A binder for this site on a cupin domain-containing protein from Alphaproteobacteria faced a mixed chemical problem. Much of the surface was loop, with greasy side chains lying close to charged ones, so the binder had to cover nonpolar patches while leaving the polar groups with partners or water.

The target sequence was: MTDWLKSLSYFRDNLGADGKPFFMGMAHGSMTVELYKPVGRDLQMPHAQDELYIVIAGSGTFSKAGELRPFAPGDVIFVEAGLEHRFESFSEDFETWVIFWGPKGGEPA

The starting design, a helical minibinder of 81 residues, was: SEEAREFLENLEDIKREADGDEREFGMLVNELVYDLPDRQRVLREYADALLAAGLEEELFLFGRSVMGMSDDQVRAWIEAR

Modelled complex:
């Protein structure tokens, strides 16, 4: 475990190098940490692990299992494994942490 | 359906572009359906077409990267069909 603190600039500097709107910059066991900055559309599909979004910048609307709610910087959004979700609208500066963890299919409640 | 046929025709190109990145594979698939009002139907047709074509490895990839399923959940889905 050589690096337990990685700056936002580290993630930003690596984002988009391969044309992807996300960069995974930290991992331990089942957990990964990404920086995610979609452009225009949120093309994400449901994920097999539980996940958190922690909004860094920007505002907009987020849908989860058919329910639409506004979000703002600093908000924490939890999505269970397998649920349909999407950033339906977002400002041009939108940027968020994404943390995945746990078994495929999600943690038991 | 026409969507499912086109998906199967493009499948190898999508896999090549994703280059083993399952999250990217899911995003490339979503690009095909993103603006459709009936996208869930179309995604189910993609999965059905993969099953019907005997493309098992691709079906498990689709389940994980597009439907957010574990492999056990994909097996259950297959058995329920």

All structures and binding effects described here were predicted by computer, and none was measured in a laboratory.

At the start, the binder's second helix lay against target Phe22, Leu43, Gln44 and Met45. Binder Asp21, Arg23 and Asp35 formed salt bridges with target Lys20, Glu34 and Arg41, respectively. Each mutant was made from the best design so far, called the reference, and compared with it.

Once leucine was put in place of binder Met67, the predicted grip on the target was about as tight as the reference's. Both side chains, in the fourth helix, only grazed target Pro46 and Gly82, so exchanging one nonpolar group for another probably mattered little. Methionine stayed.

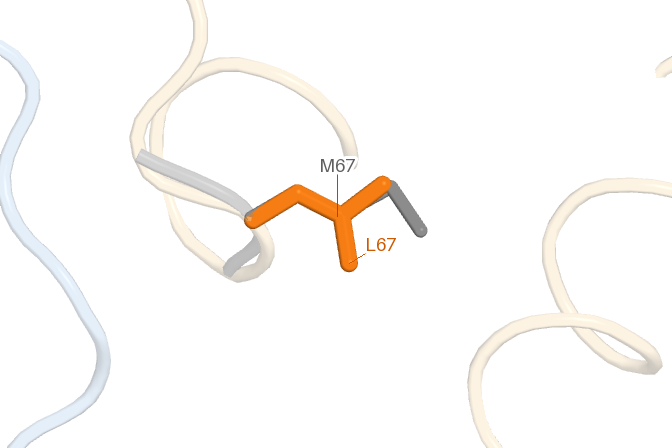
Leucine in place of Met67, with no target residue near enough to draw; in the close-ups, old side chains are gray, new ones orange and target residues blue. Dashes in these pictures mark polar contacts in a single prediction; the text counts only contacts that most of the models share.

For aspartate in place of binder Glu31, predicted binding was lower. The glutamate, in the second helix, had rested against target Leu43, whereas the mutant could not be placed reliably on the target. Aspartate keeps the charge but is one methylene shorter, which suggested that reach mattered here. The change was dropped.

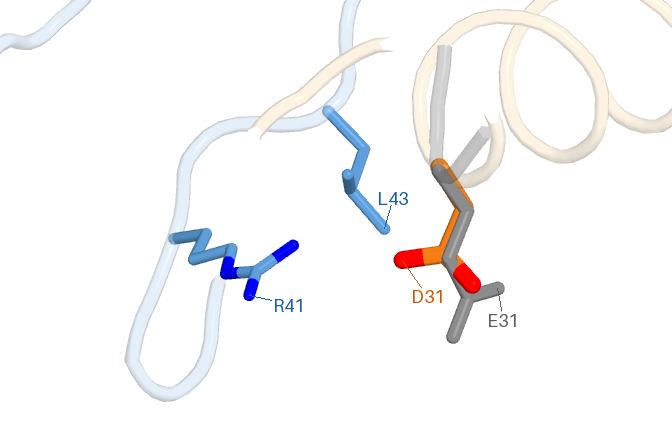
Aspartate in place of Glu31, overlaid on the earlier pose, with target Arg41 and Leu43.

The model suggested that glycine in place of binder Asn30 greatly enhanced recognition of the target. The asparagine, also in the second helix, had hydrogen bonded to the backbone of target Leu43 and pressed against Leu43 and Met45. Glycine only brushed them, but elsewhere binder Arg23 gained packing with target Glu34 and a hydrogen bond to His47, and binder Glu31 gained a salt bridge with target Arg41. Glycine usually costs a helix some stability, yet removing the side chain may have let this one settle better against the target loop. This mutant became the reference.

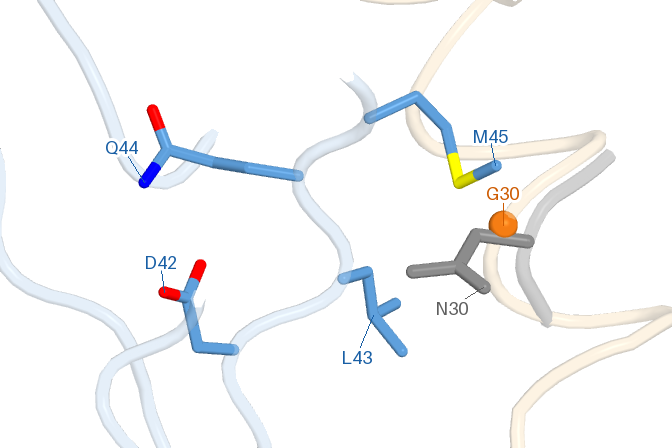
Glycine in place of Asn30, with target Asp42, Leu43, Gln44 and Met45.

With isoleucine in place of binder Leu32, the mutant matched the reference in predicted binding. Although it belonged to the second helix, neither residue kept up a contact with the target, which probably explained the indifference. Leucine was retained.

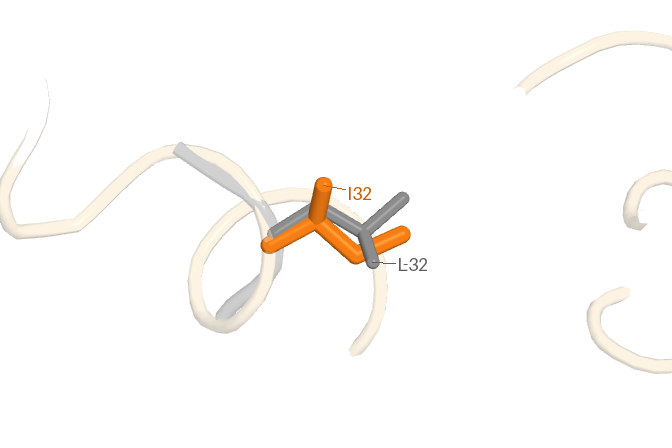
Isoleucine in place of Leu32, with no target residue near enough to draw.

With proline in place of binder Met27, the modelled interface was plausibly much less stable. In the reference, this methionine reached from the second helix to target Pro21, Phe22, Tyr36, Leu43 and Gln44. The mutant had no dependable bound arrangement. Proline lacks both that reach and the backbone NH needed for helical hydrogen bonding, and either loss could have contributed. It was discarded.

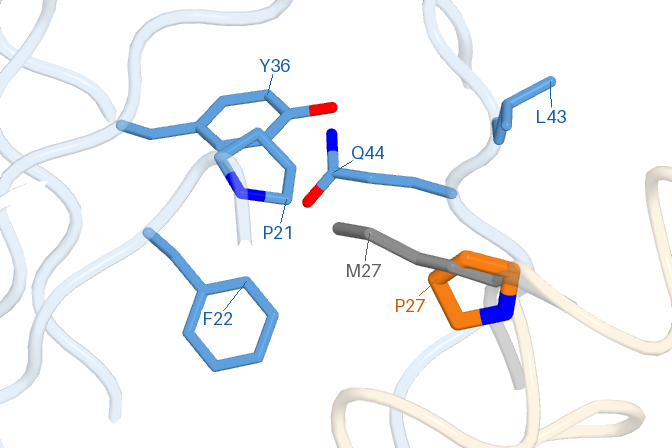
Proline in place of Met27, overlaid on the earlier pose, with target Pro21, Phe22, Tyr36, Leu43 and Gln44.

With tyrosine in place of binder Met27, the design appeared in the predictions to bind less tightly. The ring kept most of methionine's neighbours but missed target Tyr36. Binder Asp21 also lost its packing with target Lys20, and binder Arg23 its hydrogen bond to target Gln44. A rigid ring seemed to fit this hollow less well than a flexible chain, and methionine remained.

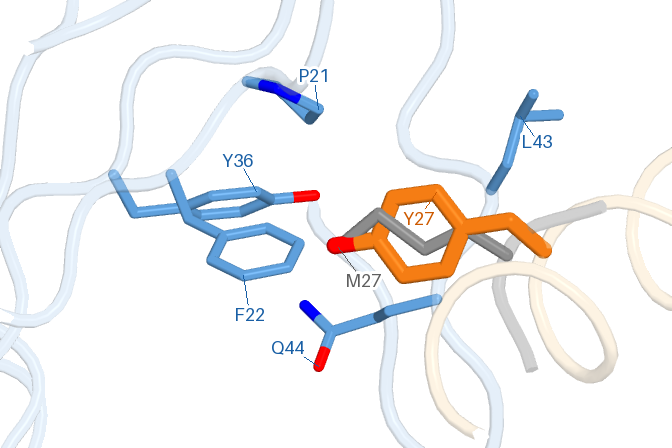
Tyrosine in place of Met27, with target Pro21, Phe22, Tyr36, Leu43 and Gln44.

Once lysine was put in place of binder Arg23, the predicted grip was looser than the reference's. From the second helix, arginine had lain against target Phe22, Glu34 and Phe100, formed a salt bridge with Glu34, and hydrogen bonded to Gln44 and His47. Lysine preserved only the Phe22 contact and the salt bridge. Charge alone was apparently insufficient, since arginine's flat guanidinium group can also donate hydrogen bonds in several directions. Arginine was kept.

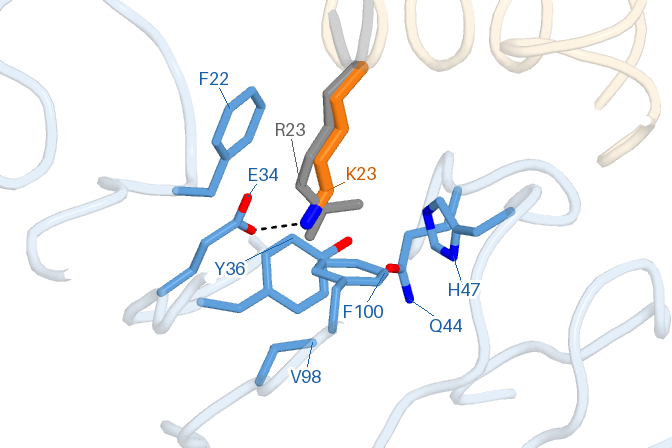
Lysine in place of Arg23, with target residues including Phe22, Glu34, Gln44, His47 and Phe100.

For aspartate in place of binder Ser70, predicted binding was much lower. A negative charge beside target Lys104 might have looked attractive, but both versions of this loop residue simply leaned on the lysine, and no salt bridge formed. The contacts did not explain the large loss, and serine stayed.

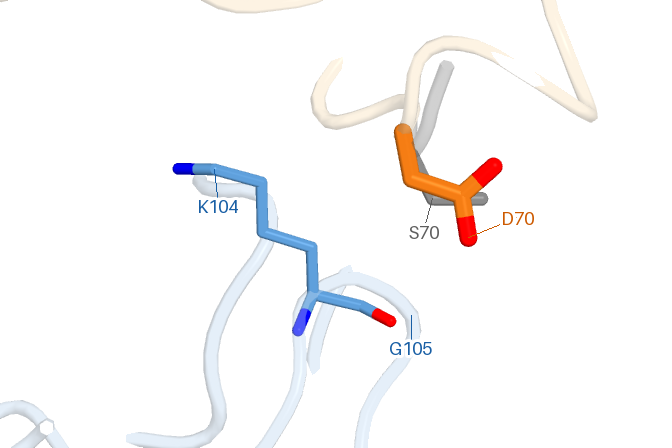
Aspartate in place of Ser70, with target Lys104 and Gly105.

The model suggested that tyrosine in place of binder Ser65 hindered recognition of the target. Both residues, in the fourth helix, made only glancing contact with target Met45 and Pro46. The ring added bulk without new packing, though the contacts gave no clear cause for the decline. It was not adopted.

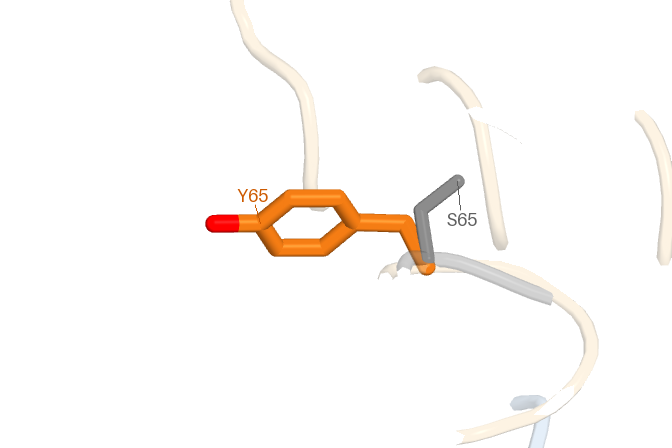
Tyrosine in place of Ser65, with no target residue near enough to draw.

With serine in place of binder Met27, the mutant fell far short of the reference in predicted binding. Methionine's broad contact dwindled to a faint touch on target Leu43, and the binder shifted. Binder Asp21 lost packing with target Lys20, while binder Arg23 lost packing with target Glu34 and its hydrogen bond to Gln44. Together with proline and tyrosine, serine pointed to a need for a long, pliable, nonpolar side chain, so methionine was kept.

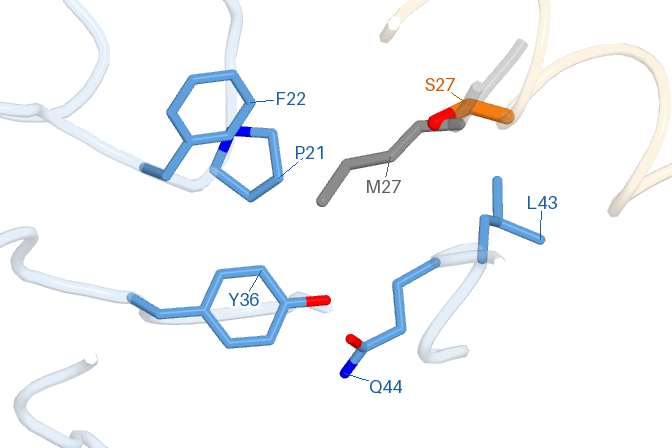
Serine in place of Met27, with target Pro21, Phe22, Tyr36, Leu43 and Gln44.

With arginine in place of binder Gln73, the modelled interface was plausibly as stable as before. The glutamine, in the fifth helix, had just skimmed target Gly105, and arginine found no lasting partner. The position seemed too peripheral for the added charge to matter, and the reference was unchanged.

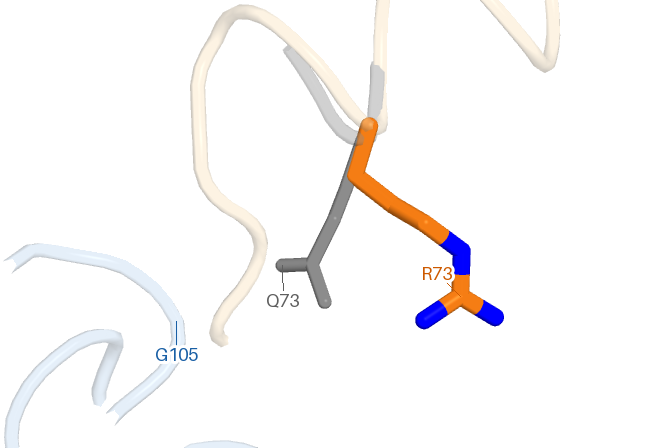
Arginine in place of Gln73, with target Gly105.

With lysine in place of binder Ser65, the design appeared in the predictions to bind far less tightly. Where serine had hardly met the target, lysine hydrogen bonded to the backbone of target Ala81 and lay against Gly82 and Leu83. Binder Arg23 also gained packing with target His47. However, binder Asp21, Met27 and Val66 lost packing with target Lys20, Pro21 and Met45, respectively. The new contacts may have cost more valuable ones, and since tyrosine had also fared worse, a small residue seemed preferable. Serine remained.

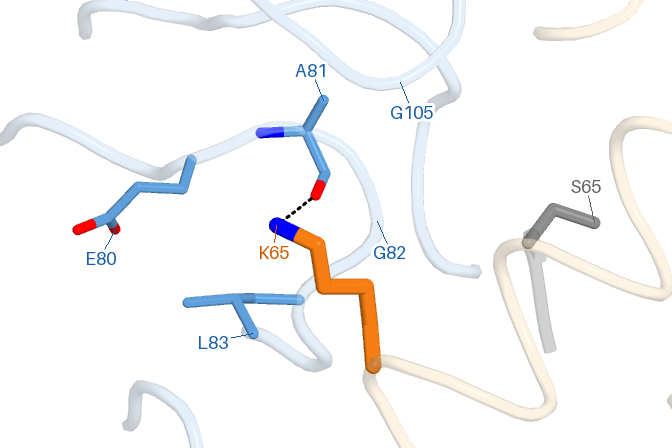
Lysine in place of Ser65, with the old binder overlaid on the new pose, beside target Glu80, Ala81, Gly82, Leu83 and Gly105.

Once valine was put in place of binder Arg23, the predicted grip was far looser than the reference's, and no trustworthy pose emerged. Short and uncharged, valine could supply neither the salt bridge to target Glu34 nor the hydrogen bonds to Gln44 and His47. That probably explained why it cost more than lysine, which had kept the bridge. The change was set aside.

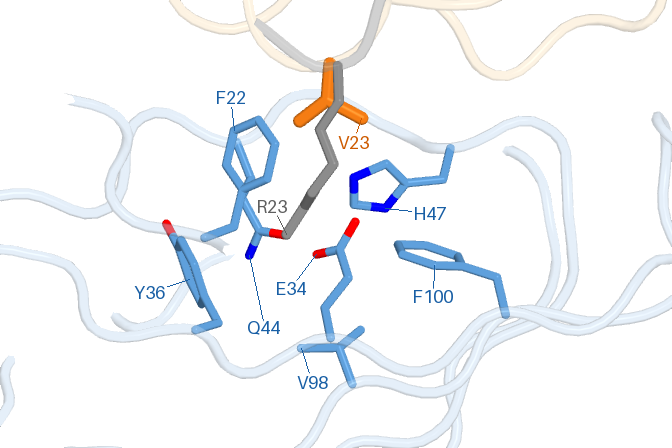
Valine in place of Arg23, overlaid on the earlier pose, with target residues including Phe22, Glu34, Gln44 and His47.

For arginine in place of binder Glu31, predicted binding was higher. The reversal of charge gave up the salt bridge with target Arg41 while preserving contact with Leu43, so the contacts did not fully explain the gain. Given the poorer result with aspartate, a long side chain lying along the leucine may have mattered more than a negative charge. This mutant became the reference.

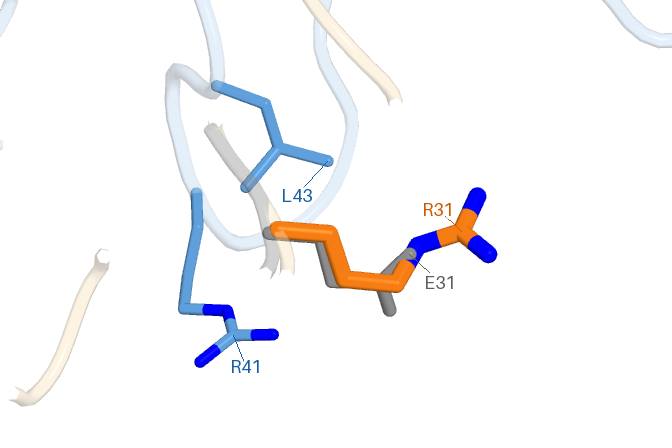
Arginine in place of Glu31, with target Arg41 and Leu43.

The model suggested that leucine in place of binder Asp35 severely hindered recognition of the target. The aspartate, in the loop after the second helix, had formed a salt bridge with target Arg41, and the mutant's position on the target was uncertain. Leucine is similar in shape but uncharged, so it probably left that arginine without a needed partner. Aspartate was retained.

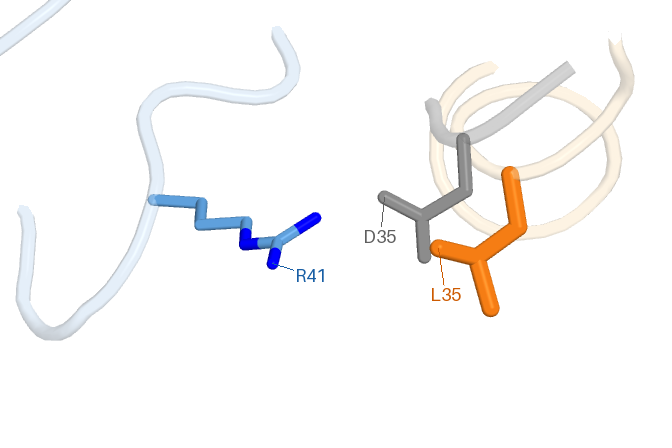
Leucine in place of Asp35, overlaid on the earlier pose, with target Arg41.

With aspartate in place of binder Glu24, the mutant was predicted to underperform the reference by a wide margin. The glutamate, in the second helix, had touched both target Lys20 and Phe22, while aspartate reached only Lys20. Binder Val33 also lost its contact with target Met45. Because the charge was unchanged, the missing methylene was the likely cause, and glutamate stayed.

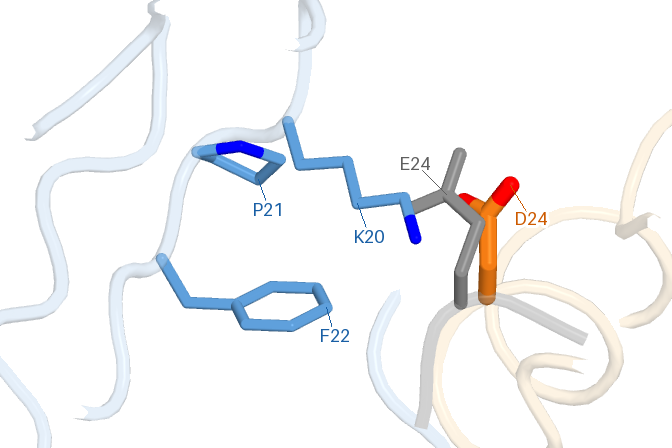
Aspartate in place of Glu24, with target Lys20, Pro21 and Phe22.

The best design overall carried glycine in place of Asn30 and arginine in place of Glu31. It was predicted to bind far better than the starting design, with a confidently modelled interface.

Its sequence was: SEEAREFLENLEDIKREADGDEREFGMLVGRLVYDLPDRQRVLREYADALLAAGLEEELFLFGRSVMGMSDDQVRAWIEAR

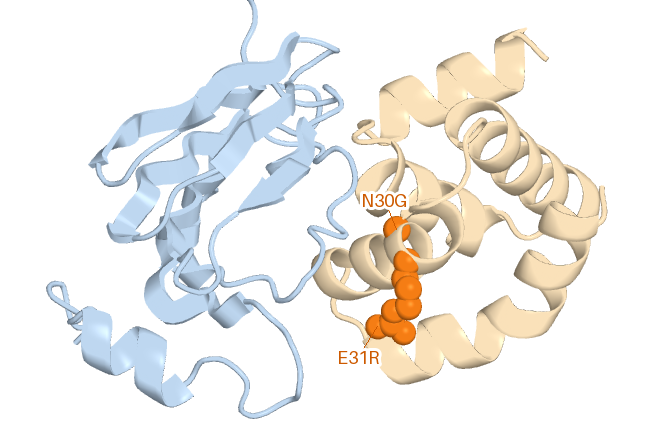
The final complex, with the target pale blue, the binder pale orange and side chains that differ from the start as orange spheres.

The predictions favored a binder anchored by its second helix. They preferred arginine at binder position 23 for target Glu34, Gln44 and the nearby phenylalanines, glutamate at 24 to reach target Phe22, and flexible, nonpolar methionine at 27 among target Pro21, Phe22, Tyr36 and Leu43. They also favored glycine at binder position 30, a long arginine at 31 along target Leu43, and aspartate at 35 opposite target Arg41. Binder Tyr34, Gln40, Leu43, Val66 and Gly68 contributed further contacts but were not varied, while positions 32, 67 and 73 tolerated the changes tried. The predictions argued against shortening the anchoring side chains, putting proline or tyrosine at 27, enlarging Ser65, or placing aspartate at 70, even where a new contact or an opposite charge seemed within reach.